# Antibody substitutions against a hemerythrin-like protein

The target is a hemerythrin-like domain-containing protein from an unclassified Microbulbifer.

Target sequence: MDQDIKSQLRIIFRKSEEVFGAENSLGTPDLLPFCNSILELYKAASDMHMEFEEAFIEDFDIHKECTWELAQVCMYHLRLPKYKTHLEKRLKEARSAPDWRAIPVIEHILNAYEDPWKDKEMFYDTNS

Starting antibody Fv, with each chain numbered sequentially: VH: EVQLVESGGGLVQPGGSLRLSCATSGYTLSNHSMHWMRQAPGKGLEWVAGIDVDSGSTSYADSVKGRFTISVDKSKNTLYLQMNSLRAEDTAVYYCARQKLFVLIRDKSPAFVWGQGTLVTVSS VL: DIQMTQSPSSLSASVGDRVTITCRASQDVLVELNWYQQKPGKAPKLLIYYLFIRASGVPSRFSGSGSGTDYTLTISSLQPEDFATYYCQQWYNLPWTFGAGTKVEIK

Here is the predicted structure of the unmutated complex.
């Protein structure tokens, strides 16, 4: 068992939150290096993809270290199916409660699975 | 597979000029930045210049600004470093390197690639 | 410019030893940190990129980690072919900067 993957992902999540929340942040483009690192880690750890599913799910439910913006751009590339199904369940629950704070967060992440992804230019193709 | 090959190094007098080339093979340069690093004999590594291939944006170390020019010819997949007003402290092995800017799941190419270097000697 | 303070500058160790090399950055370089191995007369070889990830073909005995502004390269069981100089490199900000290097000698 390589618990290093989940620990590494949590480090990336925490560092991304620090940058994104900083006074001098450029916004969502500042998250691209973290997304790139997660994608490279995913490719390098081809036998550990379930751990990625679990890490994102556990973060959404428990740790709250990954910003929804980072989760969104990661899912545009990764399209993790169990994470998607889990978020769809959580969205239904949030609408029933209702939980007005959670609904837009979940919807933004789920939109990254769609083609076209309507928030793509927030991360890419902005005067770069 | 992916290779970077530097050429154009040699012996030159102070105040002279030299043009380095870095031929790339195996894929296009789009979605990459290209860089020159150098290492003086017996010393550590120093970044010299970089270029974003798609935008053409360039950046230089303070020690070379105004004297060195980085450029890329996309049609030849070749990176260049024009070195003018050379000084003794510019003596080094010069390496080119390639960095991937955006990662895609289907892209198997390496995130970073270095060449094997070309020696520049500036001697009076 | 971000300064990378690498330690130790040199070390000697026996085959099979665990070796740790540290870089401290003058500010957090986040995940944009690489480790290189360089043997005499050769170009630097990428070992670790994005803080944690081994480059293709790099043995599993090499690993990278980071906490705060401290970044480490660990060789879990030193082998005779690991005789080399090791460099860290940040690429978070231009100019890219390197540590001064750690020369590893096998006893």
């Amino acid at each position: 068992m390589d618990q290093d993957i989940k620990s590494q992902l949590r480090i990336i999540f925490r560092k991304s939150e620090e940058v994104f929340g900083a006074e001098n942040s450029l916004g969502t483009p500042d998250l691209l290096p973290f997304c790139n690192s997660i994608l490279e880690l995913y490719k390098a750890a081809s036998d550990m993809h379930m751990e990625f599913e679990e890490a994102f799910i556990e973060d959404f439910d428990i740790h709250k270290e990954c910003t929804w913006e980072l989760a969104q751009v990661c899912m545009y590339h990764l399209r993790l199916p169990k994470y998607k199904t889990h978020l769809e369940k959580r969205l239904k629950e949030a609408r029933s409660a209702p939980d007005w704070r959670a609904i837009p967060v979940i919807e933004h992440i789920l939109n990254a699975y769609e083609d076209p992804w309507k928030d793509k230019e927030m991360f890419y193709d902005t005067n770069s | 597979e992916v290779q970077l090959v530097e050429s154009g190094g040699g012996l030159v007098q102070p105040g002279g000029s030299l043009r380095l080339s870095c031929a790339t093979s195996g894929y296009t340069l789009s979605n990459h930045s290209m860089h020159w690093m150098r290492q003086a004999p017996g010393k550590g590594l120093e970044w010299v210049a970089g270029i974003d291939v798609d935008s053409g944006s360039t950046s230089y170390a303070d020690s070379v600004k105004g004297r060195f020019t980085i450029s890329v010819d996309k049609s030849k997949n070749t990176l260049y470093l024009q070195m003018n007003s050379l000084r003794a402290e510019d003596t080094a092995v010069y390496y080119c390197a390639r960095q991937k800017l955006f990662v895609l799941i289907r892209d198997k190419s390496p995130a970073f690639v270095w060449g094997q270097g070309t020696l520049v000697t500036v001697s009076s | 410019d971000i300064q990378m303070t690498q330690s130790p500058s040199s070390l000697s160790a026996s085959v099979g030893d665990r070796v740790t090399i540290t870089c401290r950055a003058s500010q957090d370089v986040l995940v944009e940190l690489n480790w290189y191995q360089q043997k005499p007369g050769k170009a630097p070889k990428l070992l670790i990129y994005y803080l944690f990830i081994r480059a293709s073909g790099v043995p599993s005995r090499f690993s990278g980690s980071g906490s705060g502004t401290d970044y480490t390269l660990t060789i879990s069981s030193l082998q005779p072919e690991d005789f080399a100089t090791y460099y860290c490199q940040q690429w978070y900000n231009l100019p890219w900067t390197f540590g001064a290097g750690t020369k590893v000698e096998i006893k």

All structures and binding changes here are computed predictions, not laboratory measurements.

## Around target Pro33 and Glu40

Problem: Heavy Asn31 in CDR-H1 has no steady target contact, and light Glu32 in CDR-L1 rests against target Pro33. Indicate whether heavy N31G/light E32Q raises, lowers or preserves predicted binding relative to the starting design.

Solution: It raises predicted binding, and this design becomes the reference. Heavy Gly31 also makes no steady contact, light Gln32 only grazes Pro33, and heavy Ile105 loses its packing on target Lys43. These contacts do not explain the gain, and neither substitution can be credited alone.

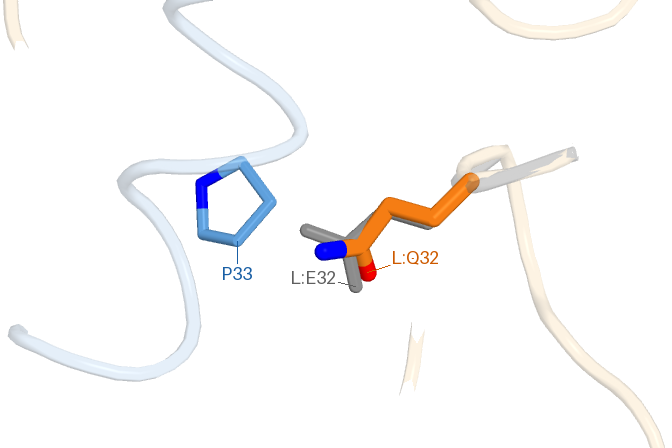
Light E32Q beside target Pro33, with the old side chain gray, the new one orange and target residues blue. The close-ups each come from a single predicted structure, whose polar contacts are dashed; some don't hold up in repeat predictions, and the text doesn't count them.

Problem: Heavy Ala111 in CDR-H3 just brushes target Glu40. Is the heavy A111S design predicted to bind more strongly than the reference?

Solution: No, it appears comparable, so the reference stays. The serine hydrogen-bonds to Glu40, and heavy Ile105 regains target Lys43. The new bond may merely replace one that Glu40 could make with water.

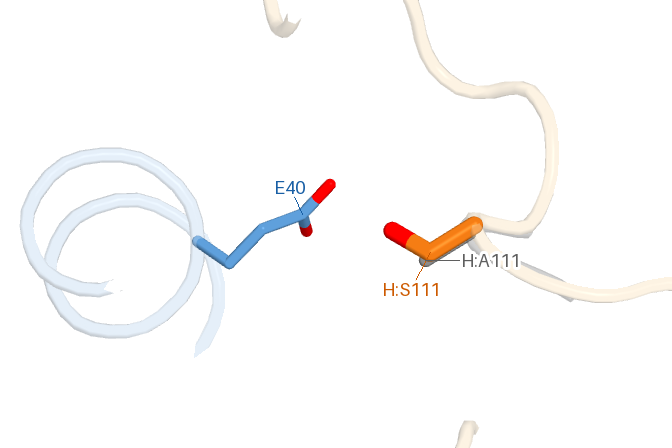
Heavy A111S beside target Glu40.

Problem: Heavy Ala111 lies at the edge of target Glu40, and light Leu51 in CDR-L2 grazes target Lys15. Is heavy A111R/light L51Y a predicted gain or loss for binding?

Solution: Seemingly a large loss, with no reliable placement of the antibody. Arginine could in principle pair with Glu40, but both replacements are bulkier and either may crowd the interface.

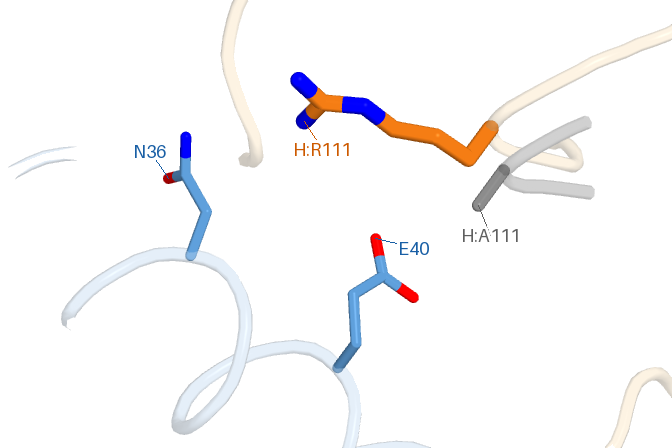
Heavy A111R with target Asn36 and Glu40.

## The light chain along target Gln8 to Lys15

Problem: Light Asp28 in CDR-L1 forms a salt bridge with target Lys15, close to the like-charged target Glu18. Light Phe52 in CDR-L2 packs against target Gln8, Ile11 and Ile12. Would you expect light D28E/F52R to destabilise the complex?

Solution: Yes, it is predicted to be severely destabilised, and its geometry becomes uncertain. Glutamate keeps the charge but lengthens the side chain, while arginine brings charge to a largely nonpolar patch. The latter seems the likelier cause, though the pair cannot be separated.

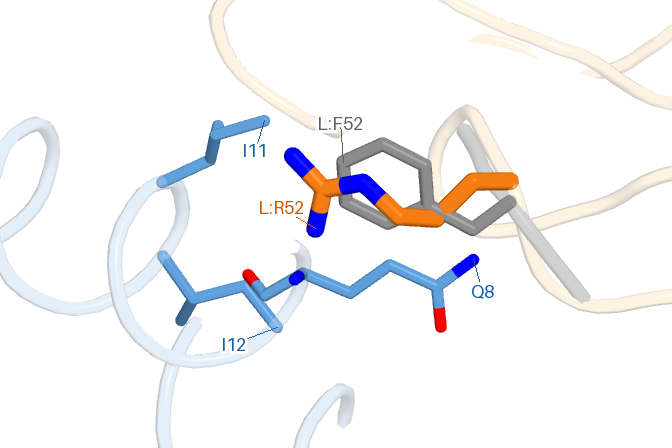
Light F52R, overlaid on the reference pose, with target Gln8, Ile11 and Ile12.

Problem: Light Phe52 covers target Gln8, Ile11 and Ile12. Is light F52M a neutral change for predicted binding?

Solution: No, it is predicted to be detrimental. Methionine reaches the same residues, while heavy Ile105 loses contact with target Tyr42. Being hydrophobic is apparently not enough: a flat, rigid ring probably fits this helix surface better than a flexible chain.

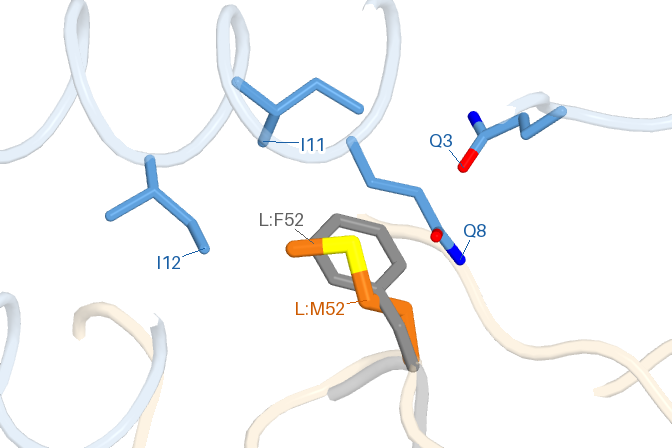
Light F52M with target Gln3, Gln8, Ile11 and Ile12.

Problem: Light Tyr50 in CDR-L2 lies against target Asn36, Ser37 and Glu40, and light Phe52 against target Gln8, Ile11 and Ile12. Relative to the reference, is light Y50I/F52N predicted to bind more tightly or more loosely?

Solution: Far more loosely, with no dependable modelled pose. Removing both rings probably strips away much of this loop's packing surface, and asparagine is a poor partner for isoleucines.

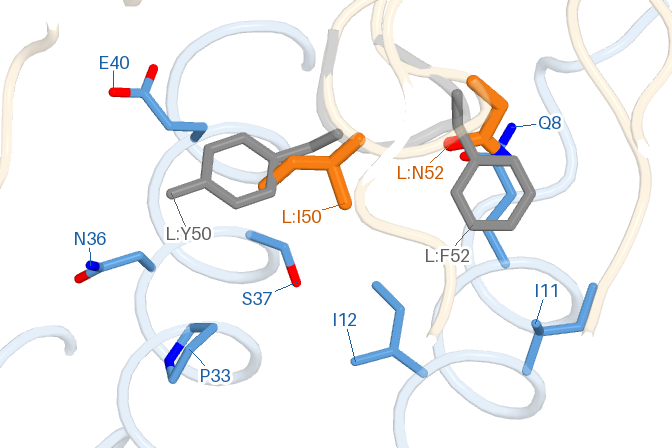
Light Y50I/F52N, overlaid on the reference pose, with target Gln8, Ile11, Ile12, Pro33, Asn36, Ser37 and Glu40.

## The heavy CDR-H3 loop

Problem: Heavy Leu104 and Asp107 each make a backbone hydrogen bond with target Lys43. Indicate whether heavy L104F/D107F raises, lowers or preserves predicted binding.

Solution: It lowers predicted binding. Heavy Phe107 keeps its bond and heavy Ile105 picks up Lys43, but heavy Phe104 loses its bond and barely reaches the lysine. The rings may shift the loop, and losing a negative charge near Lys43 may also matter.

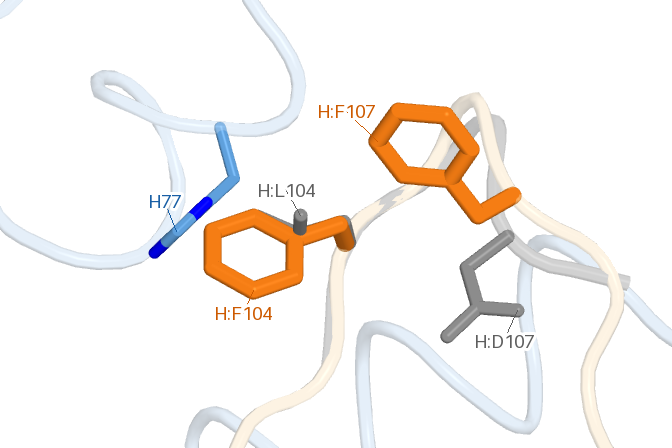
Heavy L104F/D107F with target His77.

Problem: Heavy Ile105 nestles among target Leu39, Tyr42 and Leu78. Is the heavy I105F design predicted to bind more strongly?

Solution: No, it appears to bind much more weakly. The phenylalanine gives up that packing and only skims target His77. The site probably accommodates a compact, branched side chain but not a broad ring.

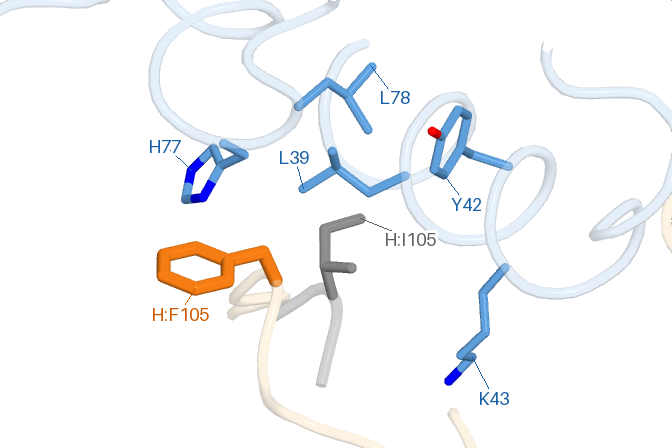
Heavy I105F with target Leu39, Tyr42, Lys43, His77 and Leu78.

## Light CDR-L1 and CDR-L2 across the target helices

Problem: Light Asp28 pairs with target Lys15 and sits near target Glu18. Would you judge light D28F a predicted gain or loss for binding?

Solution: Seemingly a heavy loss, leaving no trustworthy pose. Phenylalanine removes any repulsion from Glu18, but it cannot form the salt bridge and adds bulk at a charged spot. A short acidic side chain seems better suited.

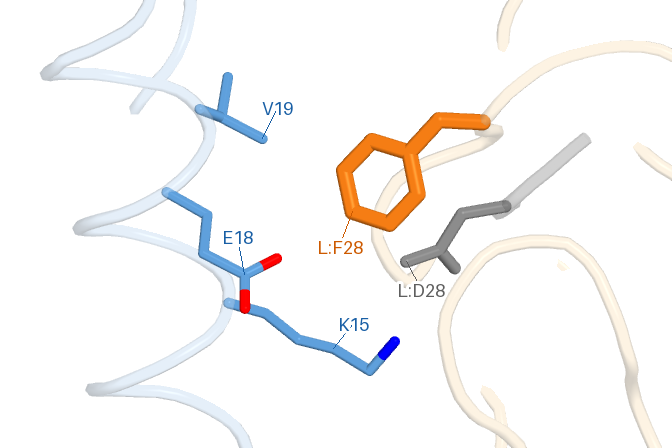
Light D28F with target Lys15, Glu18 and Val19.

Problem: Light Val31 in CDR-L1 contacts target Phe34 and Ser37, and light Ile53 in CDR-L2 contacts target Glu40 and Leu41. Would you expect light V31I/I53V to destabilise the complex?

Solution: No, the complex is predicted to be stabilised, and this design becomes the reference. Light Ile31 packs against target Pro33 and Phe34, light Val53 keeps its predecessor's partners, and light Leu30 gains target Lys15. Adding a carbon at one site and trimming one at the other may improve the fit, though the individual contributions are unknown.

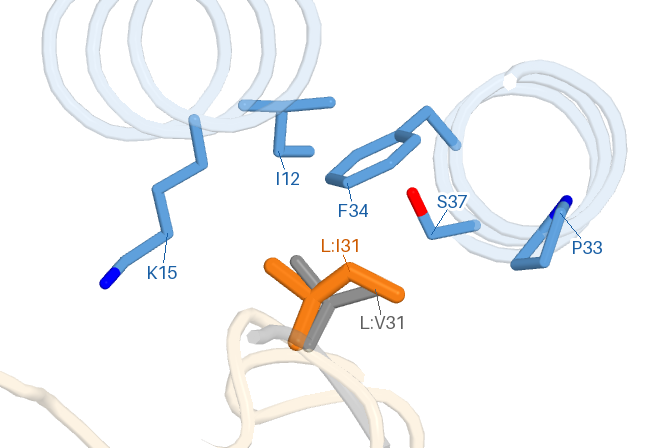
Light V31I with target Ile12, Lys15, Pro33, Phe34 and Ser37.

Problem: In the new reference, light Tyr50 spans target Pro33, Asn36, Ser37 and Glu40. Is light Y50R neutral for predicted binding?

Solution: No, it is predicted to be highly detrimental, and the antibody has no well-defined position. Although Glu40 offers an opposite charge, heavy Lys100 already pairs with it. Arginine probably cannot reproduce the tyrosine's fit along the helix.

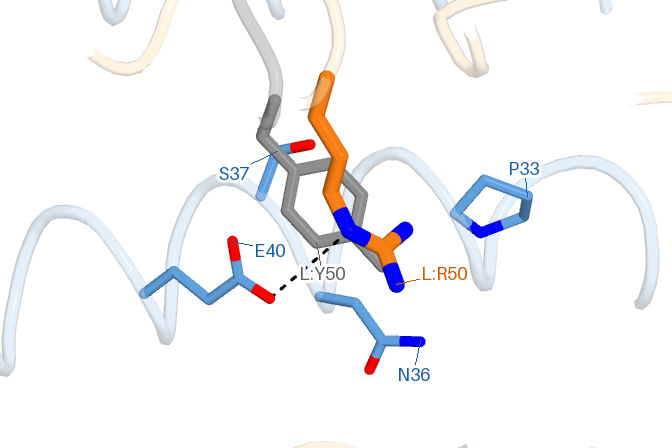
Light Y50R with target Pro33, Asn36, Ser37 and Glu40.

Problem: Heavy Leu101 in CDR-H3 makes a backbone hydrogen bond with target Asn36, and light Phe52 covers target Gln8, Ile11 and Ile12. Is heavy L101Y/light F52L predicted to bind more tightly or more loosely than the reference?

Solution: Much more loosely, by prediction. Heavy Tyr101 keeps the bond. Light Leu52 keeps the packing, reaches target Leu41 and adds a backbone hydrogen bond with Gln8. Target Lys15 trades light Leu30 for light Leu51, while target Glu40 loses both its salt bridge with heavy Lys100 and its packing with heavy Val103. The losses at Glu40 may outweigh the additions, and either substitution could be responsible.

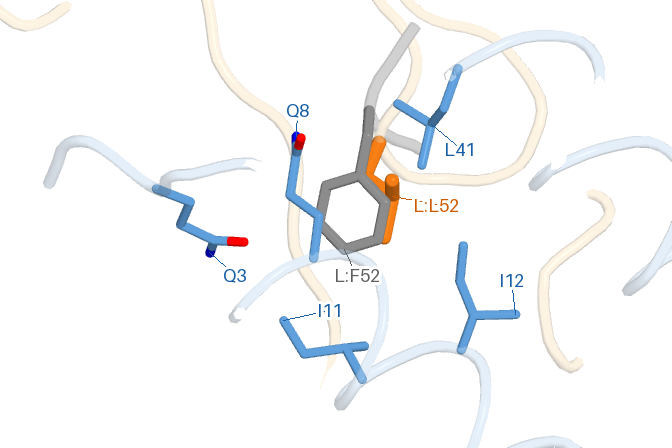
Light F52L with target Gln3, Gln8, Ile11, Ile12 and Leu41.

Problem: Light Ile31 rests on target Pro33 and Phe34, and light Tyr50 on target Pro33, Asn36, Ser37 and Glu40. Indicate whether light I31Q/Y50F raises, lowers or preserves predicted binding.

Solution: It sharply lowers predicted binding, and no convincing pose emerges. Glutamine puts a polar amide against nonpolar rings, while phenylalanine drops the tyrosine hydroxyl. The pair cannot show whether that hydroxyl matters.

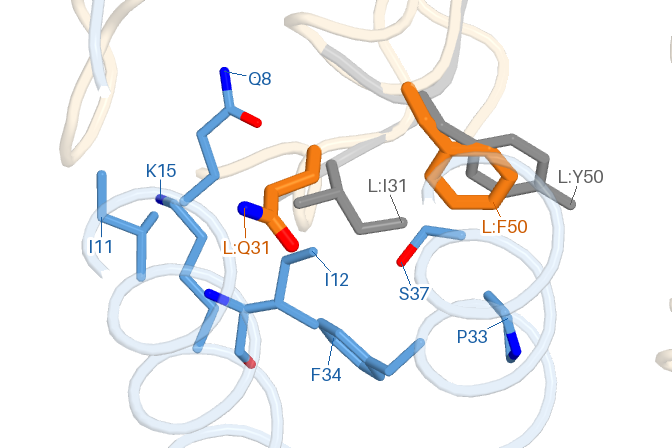
Light I31Q/Y50F, overlaid on the reference pose, with target residues including Pro33, Phe34 and Ser37.

Problem: Light Ile31 touches target Pro33 and Phe34, and light Phe52 touches target Gln8, Ile11 and Ile12. Is light I31Q/F52T predicted to bind more strongly?

Solution: No, it appears to bind far more weakly, with its placement unresolved. Both substitutions add polarity at hydrophobic contacts, and threonine covers much less surface than phenylalanine. Light Gln31 is suspect again, but it is never tested alone.

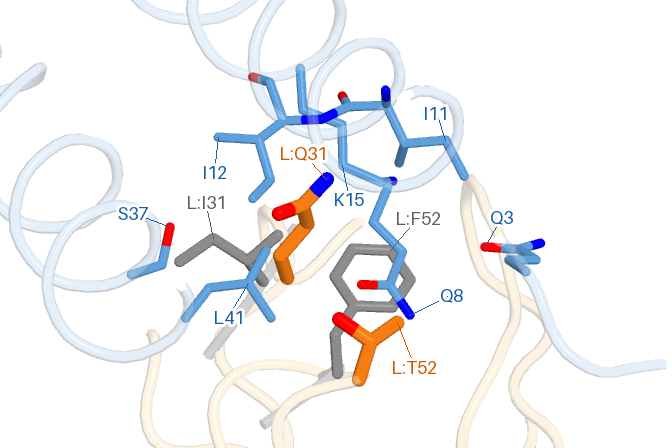
Light I31Q/F52T, overlaid on the reference pose, with target residues including Gln8, Ile11, Ile12 and Ser37.

## Packing around target Leu39 and Phe34

Problem: Heavy Val103 in CDR-H3 packs against target Asn36, Leu39 and Glu40, and heavy Asp107 makes a backbone hydrogen bond with target Lys43. Is heavy V103I/D107W a predicted gain or loss for binding?

Solution: Seemingly a major loss, without a credible pose. Isoleucine may overfill a snug site, or the large, uncharged tryptophan may disturb the loop near Lys43.

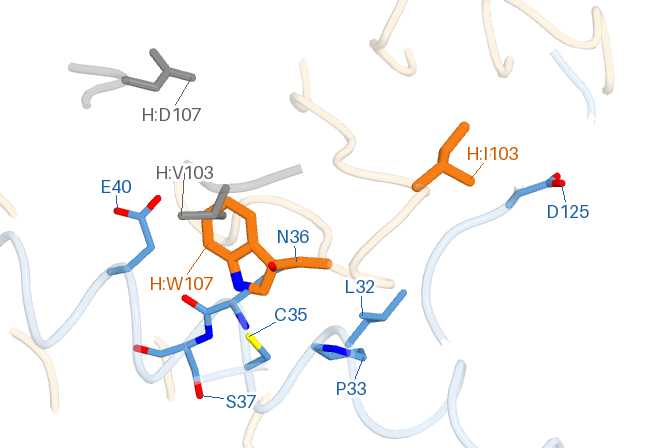
Heavy V103I/D107W, overlaid on the reference pose, with target residues including Asn36, Ser37 and Glu40.

Problem: Heavy Ile105 sits among target Leu39, Tyr42, His77 and Leu78, and light Phe52 against target Gln8, Ile11 and Ile12. Would you expect heavy I105K/light F52N to destabilise the complex?

Solution: Yes, the complex is predicted to be greatly destabilised, and its arrangement is uncertain. Lysine brings charge into a hydrophobic site near target Lys43, and asparagine removes the ring from the target isoleucines. Both anchors are probably weakened.

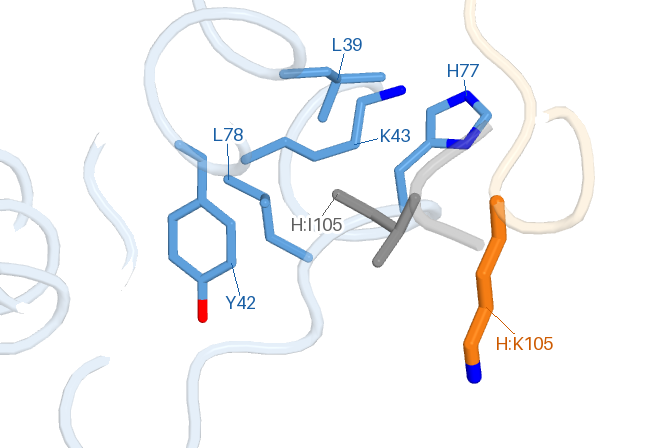
Heavy I105K, overlaid on the reference pose, with target Leu39, Tyr42, Lys43, His77 and Leu78.

Problem: Light Leu30 in CDR-L1 contacts target Lys15, Val19 and Phe34. Is light L30Y a neutral change for predicted binding?

Solution: No, it is predicted to be beneficial, and this design becomes the reference. Tyrosine keeps the same partners. Its ring probably covers Val19, Phe34 and the hydrocarbon stem of Lys15 more fully than leucine does.

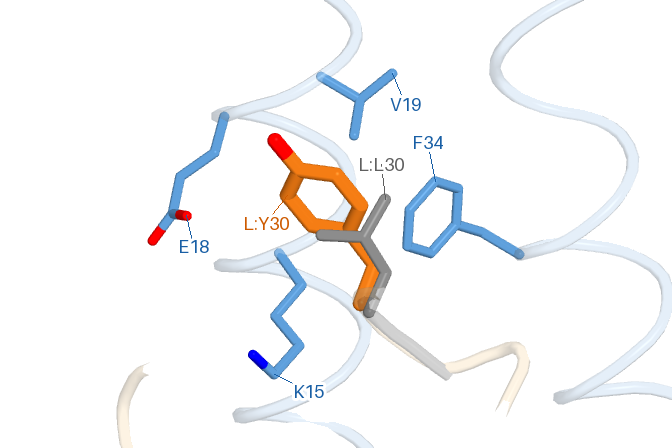
Light L30Y with target Lys15, Glu18, Val19 and Phe34.

## What the target wants from a binder

The best design carries heavy N31G and light L30Y/V31I/E32Q/I53V. It is predicted to bind far better than the start, with a confidently modelled interface.

Its sequence: VH: EVQLVESGGGLVQPGGSLRLSCATSGYTLSGHSMHWMRQAPGKGLEWVAGIDVDSGSTSYADSVKGRFTISVDKSKNTLYLQMNSLRAEDTAVYYCARQKLFVLIRDKSPAFVWGQGTLVTVSS VL: DIQMTQSPSSLSASVGDRVTITCRASQDVYIQLNWYQQKPGKAPKLLIYYLFVRASGVPSRFSGSGSGTDYTLTISSLQPEDFATYYCQQWYNLPWTFGAGTKVEIK

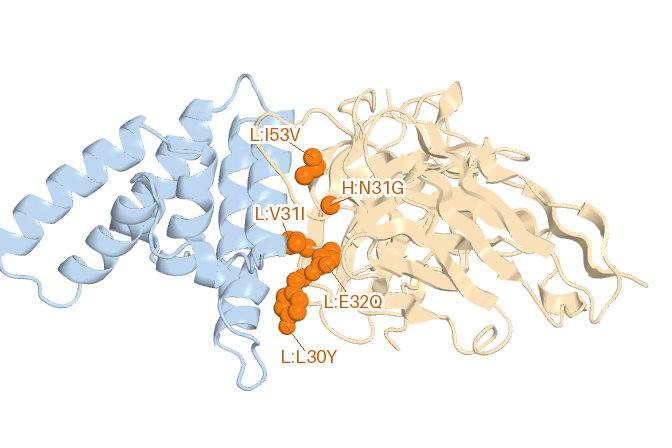
The whole final complex, with the target pale blue, the binder pale orange and side chains that differ from the start as orange spheres.

On the light chain, the predictions favor aromatic rings: Tyr30 against target Lys15, Val19 and Phe34, Tyr50 along target Pro33 to Glu40, and Phe52 over target Ile11 and Ile12. They also favor Asp28 opposite target Lys15 and, as a pair, the branched hydrophobic residues Ile31 and Val53.

On the heavy chain, they favor compact Ile105 among target Leu39, Tyr42 and Leu78, and a small residue at position 111. The best design also retains heavy Val103 and the CDR-H3 backbone hydrogen bonds with target Asn36 and Lys43. Target Glu40 is held by a salt bridge from heavy Lys100 and a hydrogen bond from light Tyr49, though neither position is tested.

The predictions argue against enlarging CDR-H3 side chains, putting polar or charged groups on the hydrophobic patches, and replacing light Asp28, Tyr50 or Phe52. Much of this evidence comes from paired substitutions, so the firmest preferences are those tested alone, at heavy 105 and light 28, 30, 50 and 52.